A tryptophan sits in a loop of our target, and the starting nanobody closes around it with framework and CDR side chains alike. The target is an HD-GYP domain-containing protein from unclassified Armatimonadota, possibly just one domain of it. Every structure here is modelled, and every verdict on binding is a prediction drawn from that model, never a measurement.

Here is the target: MGMERTDRGELQRAYQQTIDALVTAAGQRDRTAEGHSLRVTRYSMAIGRALELAVVDLTNLKYAAGLHDIGKVAISRKILNKLGKLTNEEFAIMKQHSTMAIRILEKVDGLRGAVPLIKHHHERFDGKGYPDALAGSAIPLGSRIIAVAEAFDILTSDVPWRDALDQKSALEEMGACAGTQFDPQLVAAFRTALDGGFVER

And here is the starting nanobody: QVQLVESGGGLVQAGGSLRLSCAASGFISGDADMAWYRQAPGKEREWVAAIIGFDGSLKYADSVKGRFTISRDNAKNTVYLQMNSLKPEDTAVYYCYVLGSIDYWGQGTQVTVSA

Backbone model:
């Protein structure tokens, strides 16, 4: 009696609002990050849909793509208090180590499945990445998807020292790294999705 | 995790030279752009020089062209900024920066150019 559907629904909405605040903070850290997380999410979802991933996997991919840069973000004490209390020592460690941010995400009910995807999105297909030097299909599929999506967004975004590449040129550069940095099948799937008009920037 | 540590800053007279170094601990992807930024007191941080990861091209802000040279030693995992013909306007904290799959910033090294 009492706490079931209504209170759980309110708690889940509160967790979702906290998730949205974290995504916003990660996407607004610097000028090159403006809109970055949203575009990486769109690109990742286009690949995931082209692969016909199950709903649970698409949900994990959506959250992981939106939060992939969370390790770079100094998360405010206000946000951390919504997720749980930290000692002053833990907060100091948090400011210095992105791994603490990831551990806090593991405690959030709706984000647990996304955390491995975030953890491994810097692995390289050839095994020369980090943190675990996973290679090929040992890298979680969602991590391999995010790596493709992120690289494409970086190449197609202006930075102070170079203009954005057009889509064709960006895909050519990424194709040169297929089999080394990127999963070749995912580069090909993304090209097909872009050519089909299923992805808007 | 990658950490960037800048060194080589200091006090120098106008017309002099300094060489900044940025040592990276950890792996930096060969396709990552690498750059130097600077921030003078009361001003926003601005880029100075960059190496484009995918083709190795070197880029410079107009204010430093012909005076500064960026280079990379992949064996030492180190980026350099050779600064020649220094001017008082070059006085700033200089930051190393890596753009790519992960954005990393160094902690900065002070360069002071006296008249």
């Amino acid at each position: 009696m009492g706490m079931e559907r209504t209170d759980r629904g309110e708690l889940q909405r509160a967790y979702q609002q906290t998730i949205d605040a974290l995504v916003t903070a990660a996407g607004q850290r610097d000028r090159t990050a403006e809109g970055h997380s949203l575009r990486v999410t769109r690109y990742s979802m286009a690949i995931g849909r082209a692969l016909e991933l199950a709903v649970v996997d698409l949900t994990n991919l959506k959250y992981a793509a939106g939060l992939h840069d969370i390790g770079k973000v100094a998360i405010s004490r206000k946000i951390l208090n919504k997720l749980g209390k930290l000692t002053n020592e833990e907060f100091a460690i948090m400011k210095q180590h992105s791994t603490m941010a990831i551990r806090i995400l593991e405690k959030v009910d709706g984000l647990r499945g996304a955390v491995p995807l975030i953890k491994h999105h810097h692995e390289r297909f050839d095994g020369k990445g980090y943190p675990d030097a996973l290679a090929g299909s040992a890298i979680p599929l969602g991590s391999r998807i995010i790596a493709v999506a992120e690289a494409f967004d970086i190449l197609t975004s202006d930075v102070p020292w170079r203009d954005a590449l057009d889509q064709k040129s960006a895909l050519e550069e990424m194709g040169a790294c297929a089999g080394t940095q990127f999963d070749p099948q995912l580069v090909a799937a993304f090209r097909t999705a872009l050519d089909g008009g299923f992805v808007e920037r | 995790q990658v950490q960037l540590v800048e060194s080589g800053g200091g006090l120098v007279q106008a017309g002099g030279s300094l060489r900044l170094s940025c040592a990276a601990s950890g792996f930096i992807s060969g396709d990552a752009d690498m750059a130097w930024y600077r921030q003078a007191p009361g001003k926003e941080r601005e880029w100075v020089a960059a190496i484009i990861g995918f083709d190795g091209s070197l880029k410079y802000a107009d204010s430093v062209k012909g005076r500064f040279t960026i280079s990379r030693d992949n064996a030492k995992n180190t980026v350099y900024l050779q600064m020649n013909s220094l001017k008082p306007e070059d006085t700033a904290v200089y930051y190393c920066y890596v753009l790519g799959s992960i954005d990393y910033w160094g902690q900065g090294t002070q360069v002071t150019v006296s008249a």

Numbering runs sequentially along each chain, without an antibody scheme. That tryptophan is the target's W161, surrounded by the binder's D33, A35, Y37, W47, A50, K59, Y97 and L99. Mutations are always in the binder, and each mutant is built on the best design so far and compared with it.

We begin with I102D in CDR3, where the isoleucine rests against the target's K72, H122 and Y130. By the model, this mutant is more likely to bind, so we keep it. The aspartate only grazes Y130, so contacts don't explain the gain, though a polar side chain may suit the neighborhood of a lysine and a histidine.

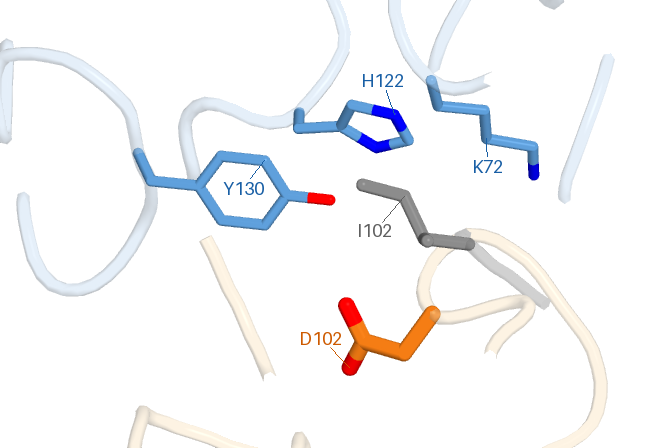
I102D is shown by the target's K72, H122 and Y130, with old side chains gray, new ones orange and target residues blue throughout the close-ups. The close-ups each come from a single predicted structure, whose polar contacts are dashed; the text counts only contacts that most of the models share.

Now take D31L, F54Y and S101L together. In CDR1, D31 currently touches the target's C177; in CDR2, F54 lies against R162, L165 and E173; and S101 meets H122 and hydrogen-bonds to K72 through its backbone. The result is a predicted gain, and all three carry forward. L31 settles against the target's E173, M174, C177 and F182, Y54 adds L155, and L101 reaches A147, E150 and A151. Covering largely nonpolar surface probably helps, although we can't divide the credit.

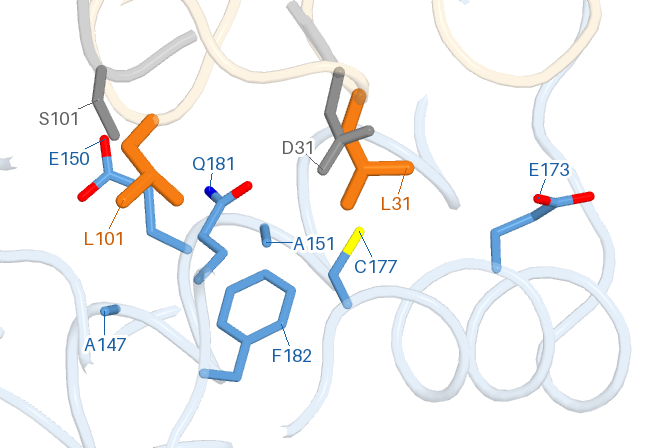
S101L and D31L appear with the target's A147, E150, A151, E173, C177, Q181 and F182.

Next come F27G, L31Y and D102E. CDR1's F27 leans on the target's R124 and K128, L31 occupies its new patch, and D102 now forms a salt bridge with K72 and a hydrogen bond with H122, close to the like-charged D69. The combination is expected to hurt. Glycine makes only faint contact, tyrosine shifts toward the target's A151, I154, L155 and Q181, and glutamate trades those polar bonds for contact with Y130. Any of these could be responsible.

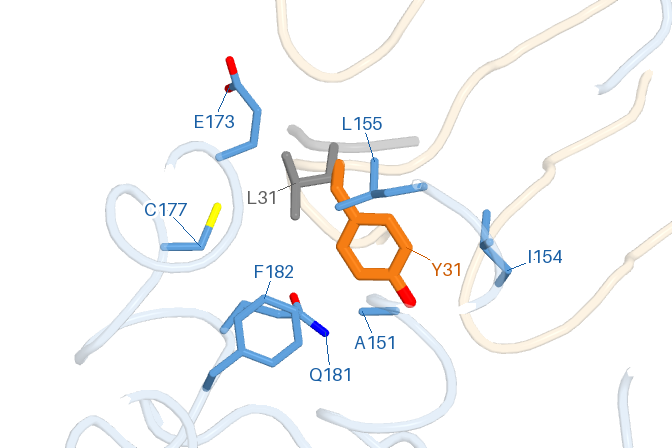
L31Y is drawn among the target's A151, I154, L155, E173, C177, Q181 and F182.

Consider L31F, D33S and Y54F. L31 sits by the target's C177 and F182, and Y54 by L155 and L165, while CDR1's D33 hydrogen-bonds to W161 and pairs with R162. The calculation strongly disfavors this mutant. It finds no reliable placement, leaving no new contacts to read. Serine cannot supply the aspartate's charge, which is one plausible cause.

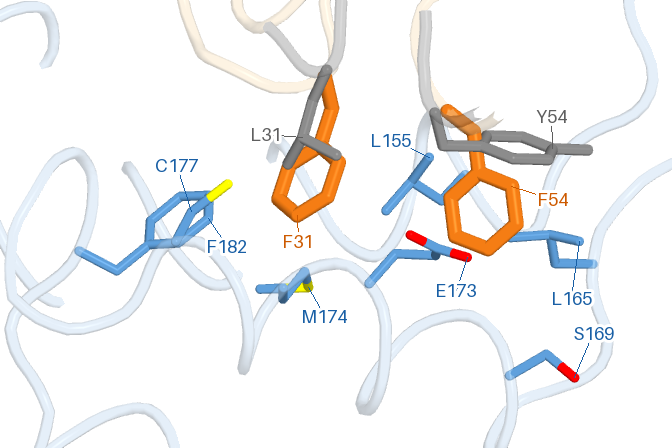
L31F and Y54F are overlaid on the earlier pose, near the target's L155, L165, E173, C177 and F182.

What about Y54F, L101S and D102I, which restore three starting residues? Y54 spans the target's L155, R162, L165 and E173, L101 covers A147, E150 and A151, and D102 holds K72 and H122. We get a predicted loss. F54 keeps the same partners, but S101 has just a backbone hydrogen bond to H122, and I102 merely brushes K72 and Y130. That suggests the cost lies mainly in CDR3.

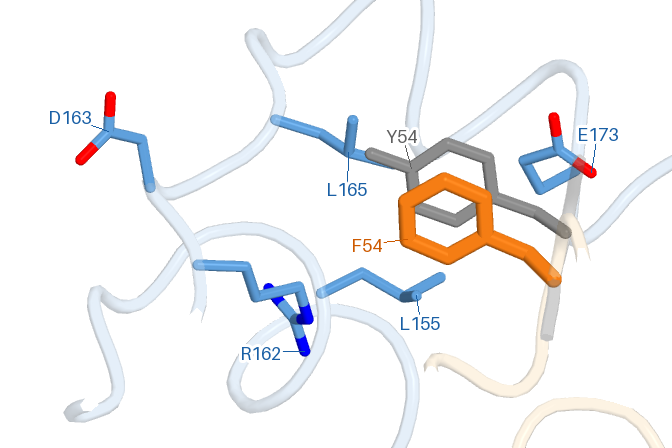
Y54F is shown beside the target's L155, R162, D163, L165 and E173.

G30P changes a CDR1 glycine that has no lasting contact with the target. Predicted binding is essentially unchanged, and we keep the glycine. Proline just grazes the target's R124, and the loop seems to tolerate its stiffer backbone.

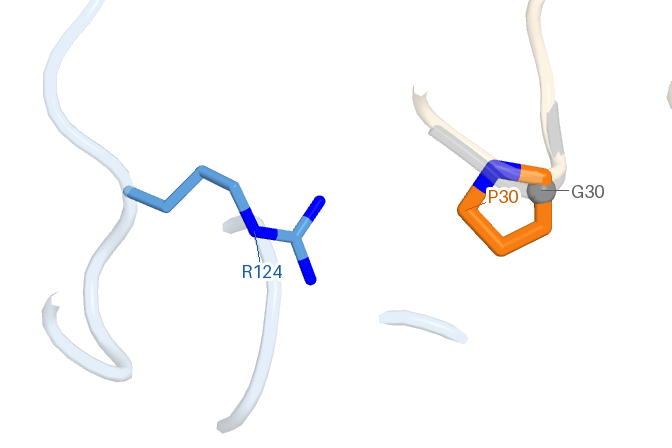
G30P appears next to the target's R124.

Within CDR3, we try L99F, L101I and D103R. L99 touches the target's I154, V159 and W161, L101 lies by A147, E150 and A151, and D103 forms salt bridges with the target's R31 and K72. This mutant is far less likely to bind, by the model. F99 keeps its partners, I101 retains only A151, and R103 pairs with the target's D69 instead, while the binder's D102 loses H122. Reversing a charge beside basic residues and thinning the contact at 101 are both reasonable suspects.

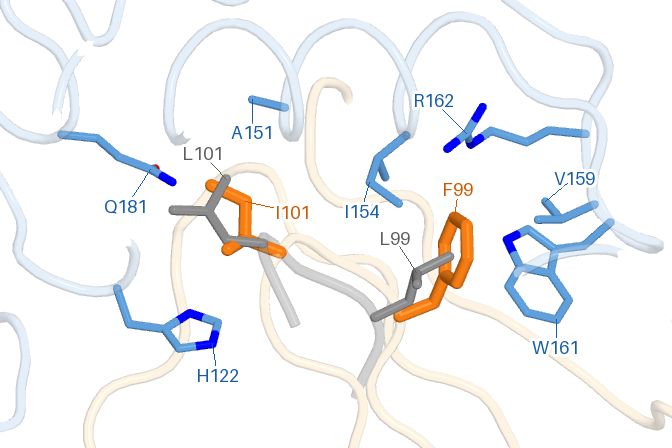
L101I and L99F are drawn with the target's H122, A151, I154, V159, W161, R162 and Q181.

In CDR1, we combine S29Y, L31F and D33Q. The binder's S29 hydrogen-bonds to the target's Q181, L31 lies by C177 and F182, and D33 grips W161 and R162. The predicted loss is large, and the model cannot settle on a pose. As before, L31F accompanies removal of the charge at 33, so we can't separate crowding from a lost salt bridge.

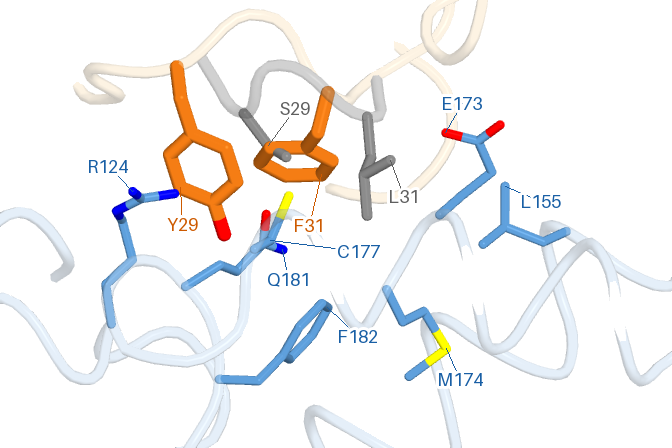
S29Y and L31F are overlaid on the earlier pose, near the target's R124, C177, Q181 and F182.

Back in CDR3, the mutations are Y97D, L99F and L101V. Y97 and L99 both flank the target's W161, and L101 covers A147, E150 and A151. The calculation disfavors the change. The binder shifts: D97 only skims the target's R31, F99 keeps I154 and V159 but loses W161, and V101 moves to H122 and Y130. Replacing an aromatic neighbor of the tryptophan with a small acid may loosen the fit.

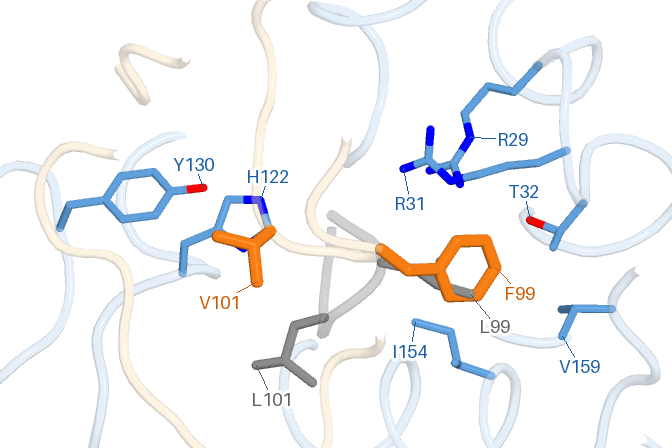
L101V and L99F are shown with the old binder laid onto the new pose, near the target's H122, Y130, I154 and V159.

Y104W replaces a CDR3 tyrosine that hydrogen-bonds to the target's Y130. The prediction is about level, so tyrosine stays. Tryptophan rests against Y130 instead, and the binder's D102 loses its hydrogen bond to H122. Perhaps the added ring contact offsets the lost bonds.

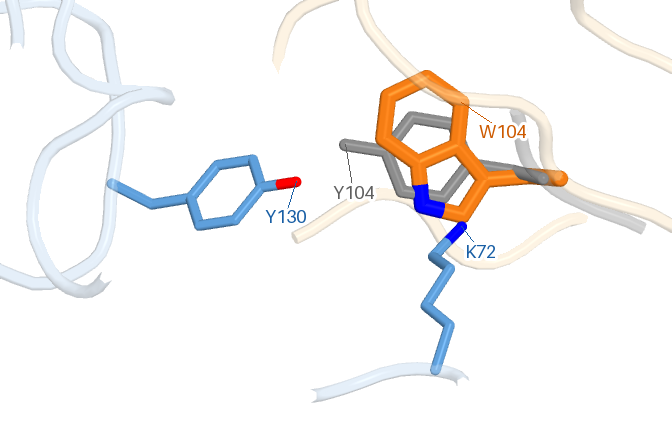
Y104W appears with the target's K72 and Y130.

Now we put together G30P, M34I and G100D. Neither G30 nor M34 in CDR1 steadily touches the target, and CDR3's G100 only grazes I154. This set is expected to help, and it becomes the best design so far. The new side chains make little or no contact, but their neighbors adjust. The binder's S29 switches from Q181 to the target's R124, L31 trades E173 for L155, and D102 gives up its H122 hydrogen bond while gaining a salt bridge with the target's R29. The benefit may come through loop shape, and since G30P alone was neutral, it probably involves the other mutations.

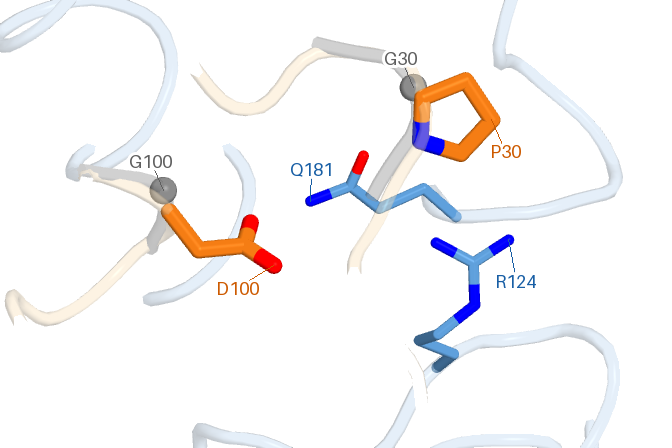
G100D and G30P are drawn with the target's R124 and Q181.

L99K puts a charge where the leucine now touches the target's I154. The model sees no real difference, and leucine stays. Lysine reaches the target's V159, presumably using its hydrocarbon stem. The binder's L101 gains H122, while D102 and D103 lose their salt bridges to the target's R29, so those particular bridges seem dispensable here.

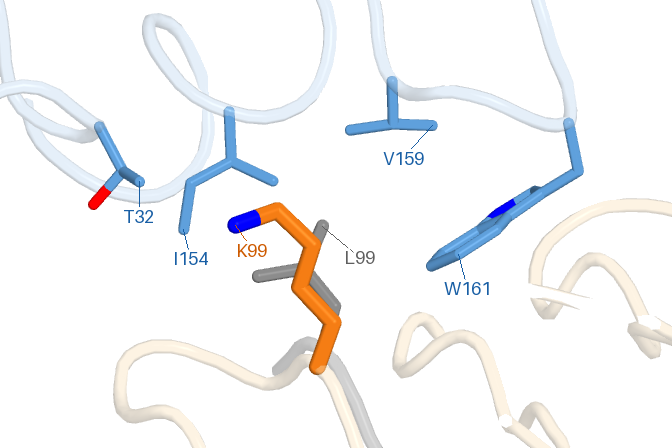
L99K is shown among the target's T32, I154, V159 and W161.

F27W, Y54L and D103L touch all three CDRs. F27 leans on the target's R124 and K128, Y54 spans L155, R162, L165 and E173, and D103 pairs with the target's R29 and bonds to K72 through its backbone. The mutations are expected to hurt badly. W27 keeps its partners, but L54 loses L155 and R162, and L103 scarcely reaches K72. The missing ring at 54 and missing acid at 103 are the likelier causes.

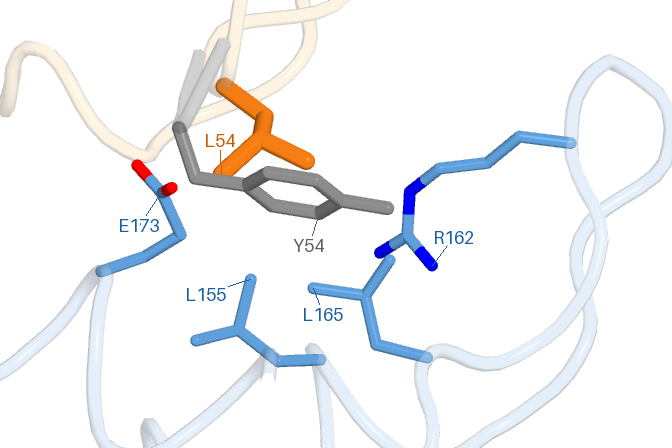
Y54L appears beside the target's L155, R162, L165 and E173.

Take F27L, D33I and I52F. F27 meets the target's R124 and K128, D33 binds W161 and R162, and CDR2's I52 also rests on R162. By the model, binding becomes much less likely, and no dependable pose emerges. Removing the arginine's charge partner while adding bulk beside it could account for that.

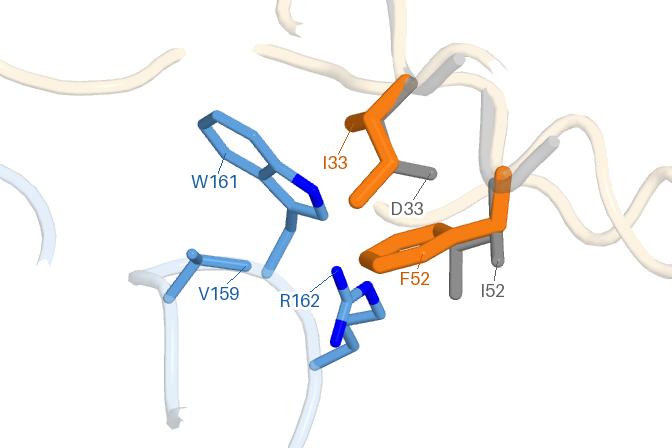
D33I and I52F are overlaid on the earlier pose, by the target's V159, W161 and R162.

Then we have D33Y, A35S and Y54D. D33 and its CDR1 neighbor A35 both contact the target's W161, and Y54 covers the stretch from L155 to E173. Here we see a large predicted loss, with the binder's position left uncertain. Tyrosine may crowd the tryptophan, and an aspartate at 54 would face leucines and the like-charged E173.

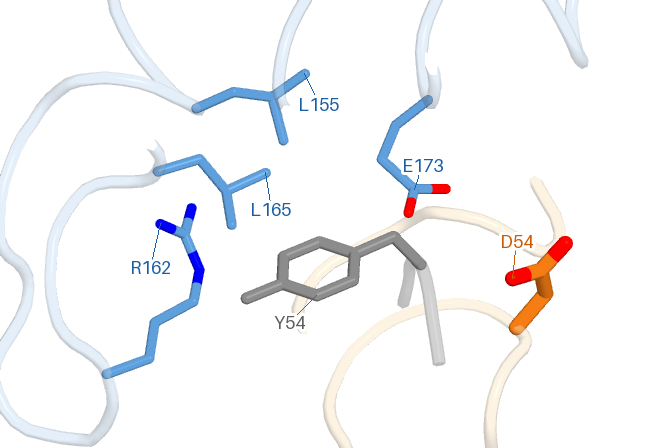
Y54D is overlaid on the earlier pose, near the target's L155, R162, L165 and E173.

I52W enlarges the isoleucine that rests on the target's R162. It is strongly disfavored by the calculation. Tryptophan keeps R162 and adds L165, but the binder's L31 and Y54 both lose L155, and D102 ends up near the like-charged E150. The bulky ring probably displaces its neighbors, costing more than its extra contact returns.

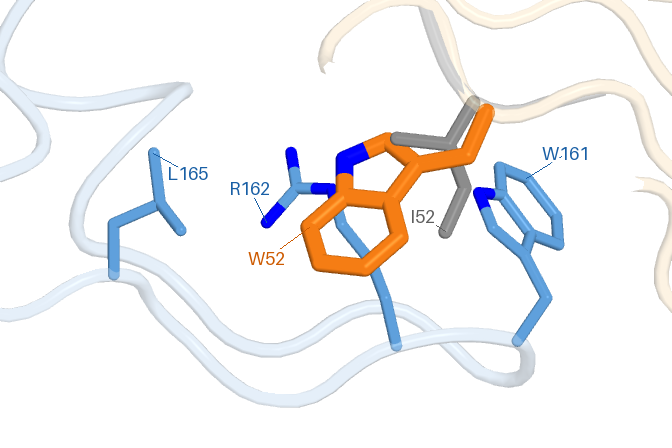
I52W is drawn with the target's W161, R162 and L165.

The best design overall carries G30P, D31L, M34I, F54Y, G100D, S101L and I102D. It is predicted to be far more likely to bind than the start, and its interface is modelled with confidence.

Here is its sequence: QVQLVESGGGLVQAGGSLRLSCAASGFISPLADIAWYRQAPGKEREWVAAIIGYDGSLKYADSVKGRFTISRDNAKNTVYLQMNSLKPEDTAVYYCYVLDLDDYWGQGTQVTVSA

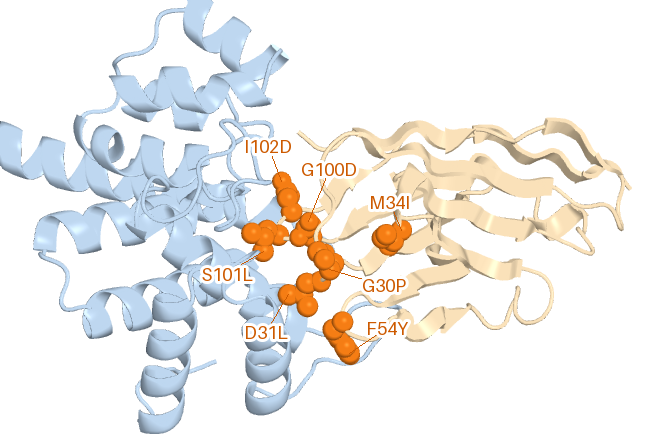
The whole final complex shows the target in pale blue and the binder in pale orange, with side chains that differ from the start as orange spheres.

So what does this target want? The predictions favor enclosing its W161 with the binder's aromatic Y37, W47 and Y97 and small A35 and A50, while D33 bonds to W161 and R162. Every mutant replacing D33 lost a reliable pose, though each carried other mutations too.

Around that center, they favor leucine at binder position 31 for the target's L155, C177 and F182, leucine at 101 for A147, E150 and A151, and aromatic rings at 27 and 54. Aspartates at 102 and 103 suit the target's basic R29 and K72. These preferences rest mostly on combined mutations, whereas single mutations show some freedom at 30, 99 and 104.

The clearest thing to avoid is tryptophan at 52, where the compact isoleucine is favored. More tentatively, the predictions argue against aromatic bulk at 31, shorter or beta-branched residues at 101, and giving up the acids at 33 and 103.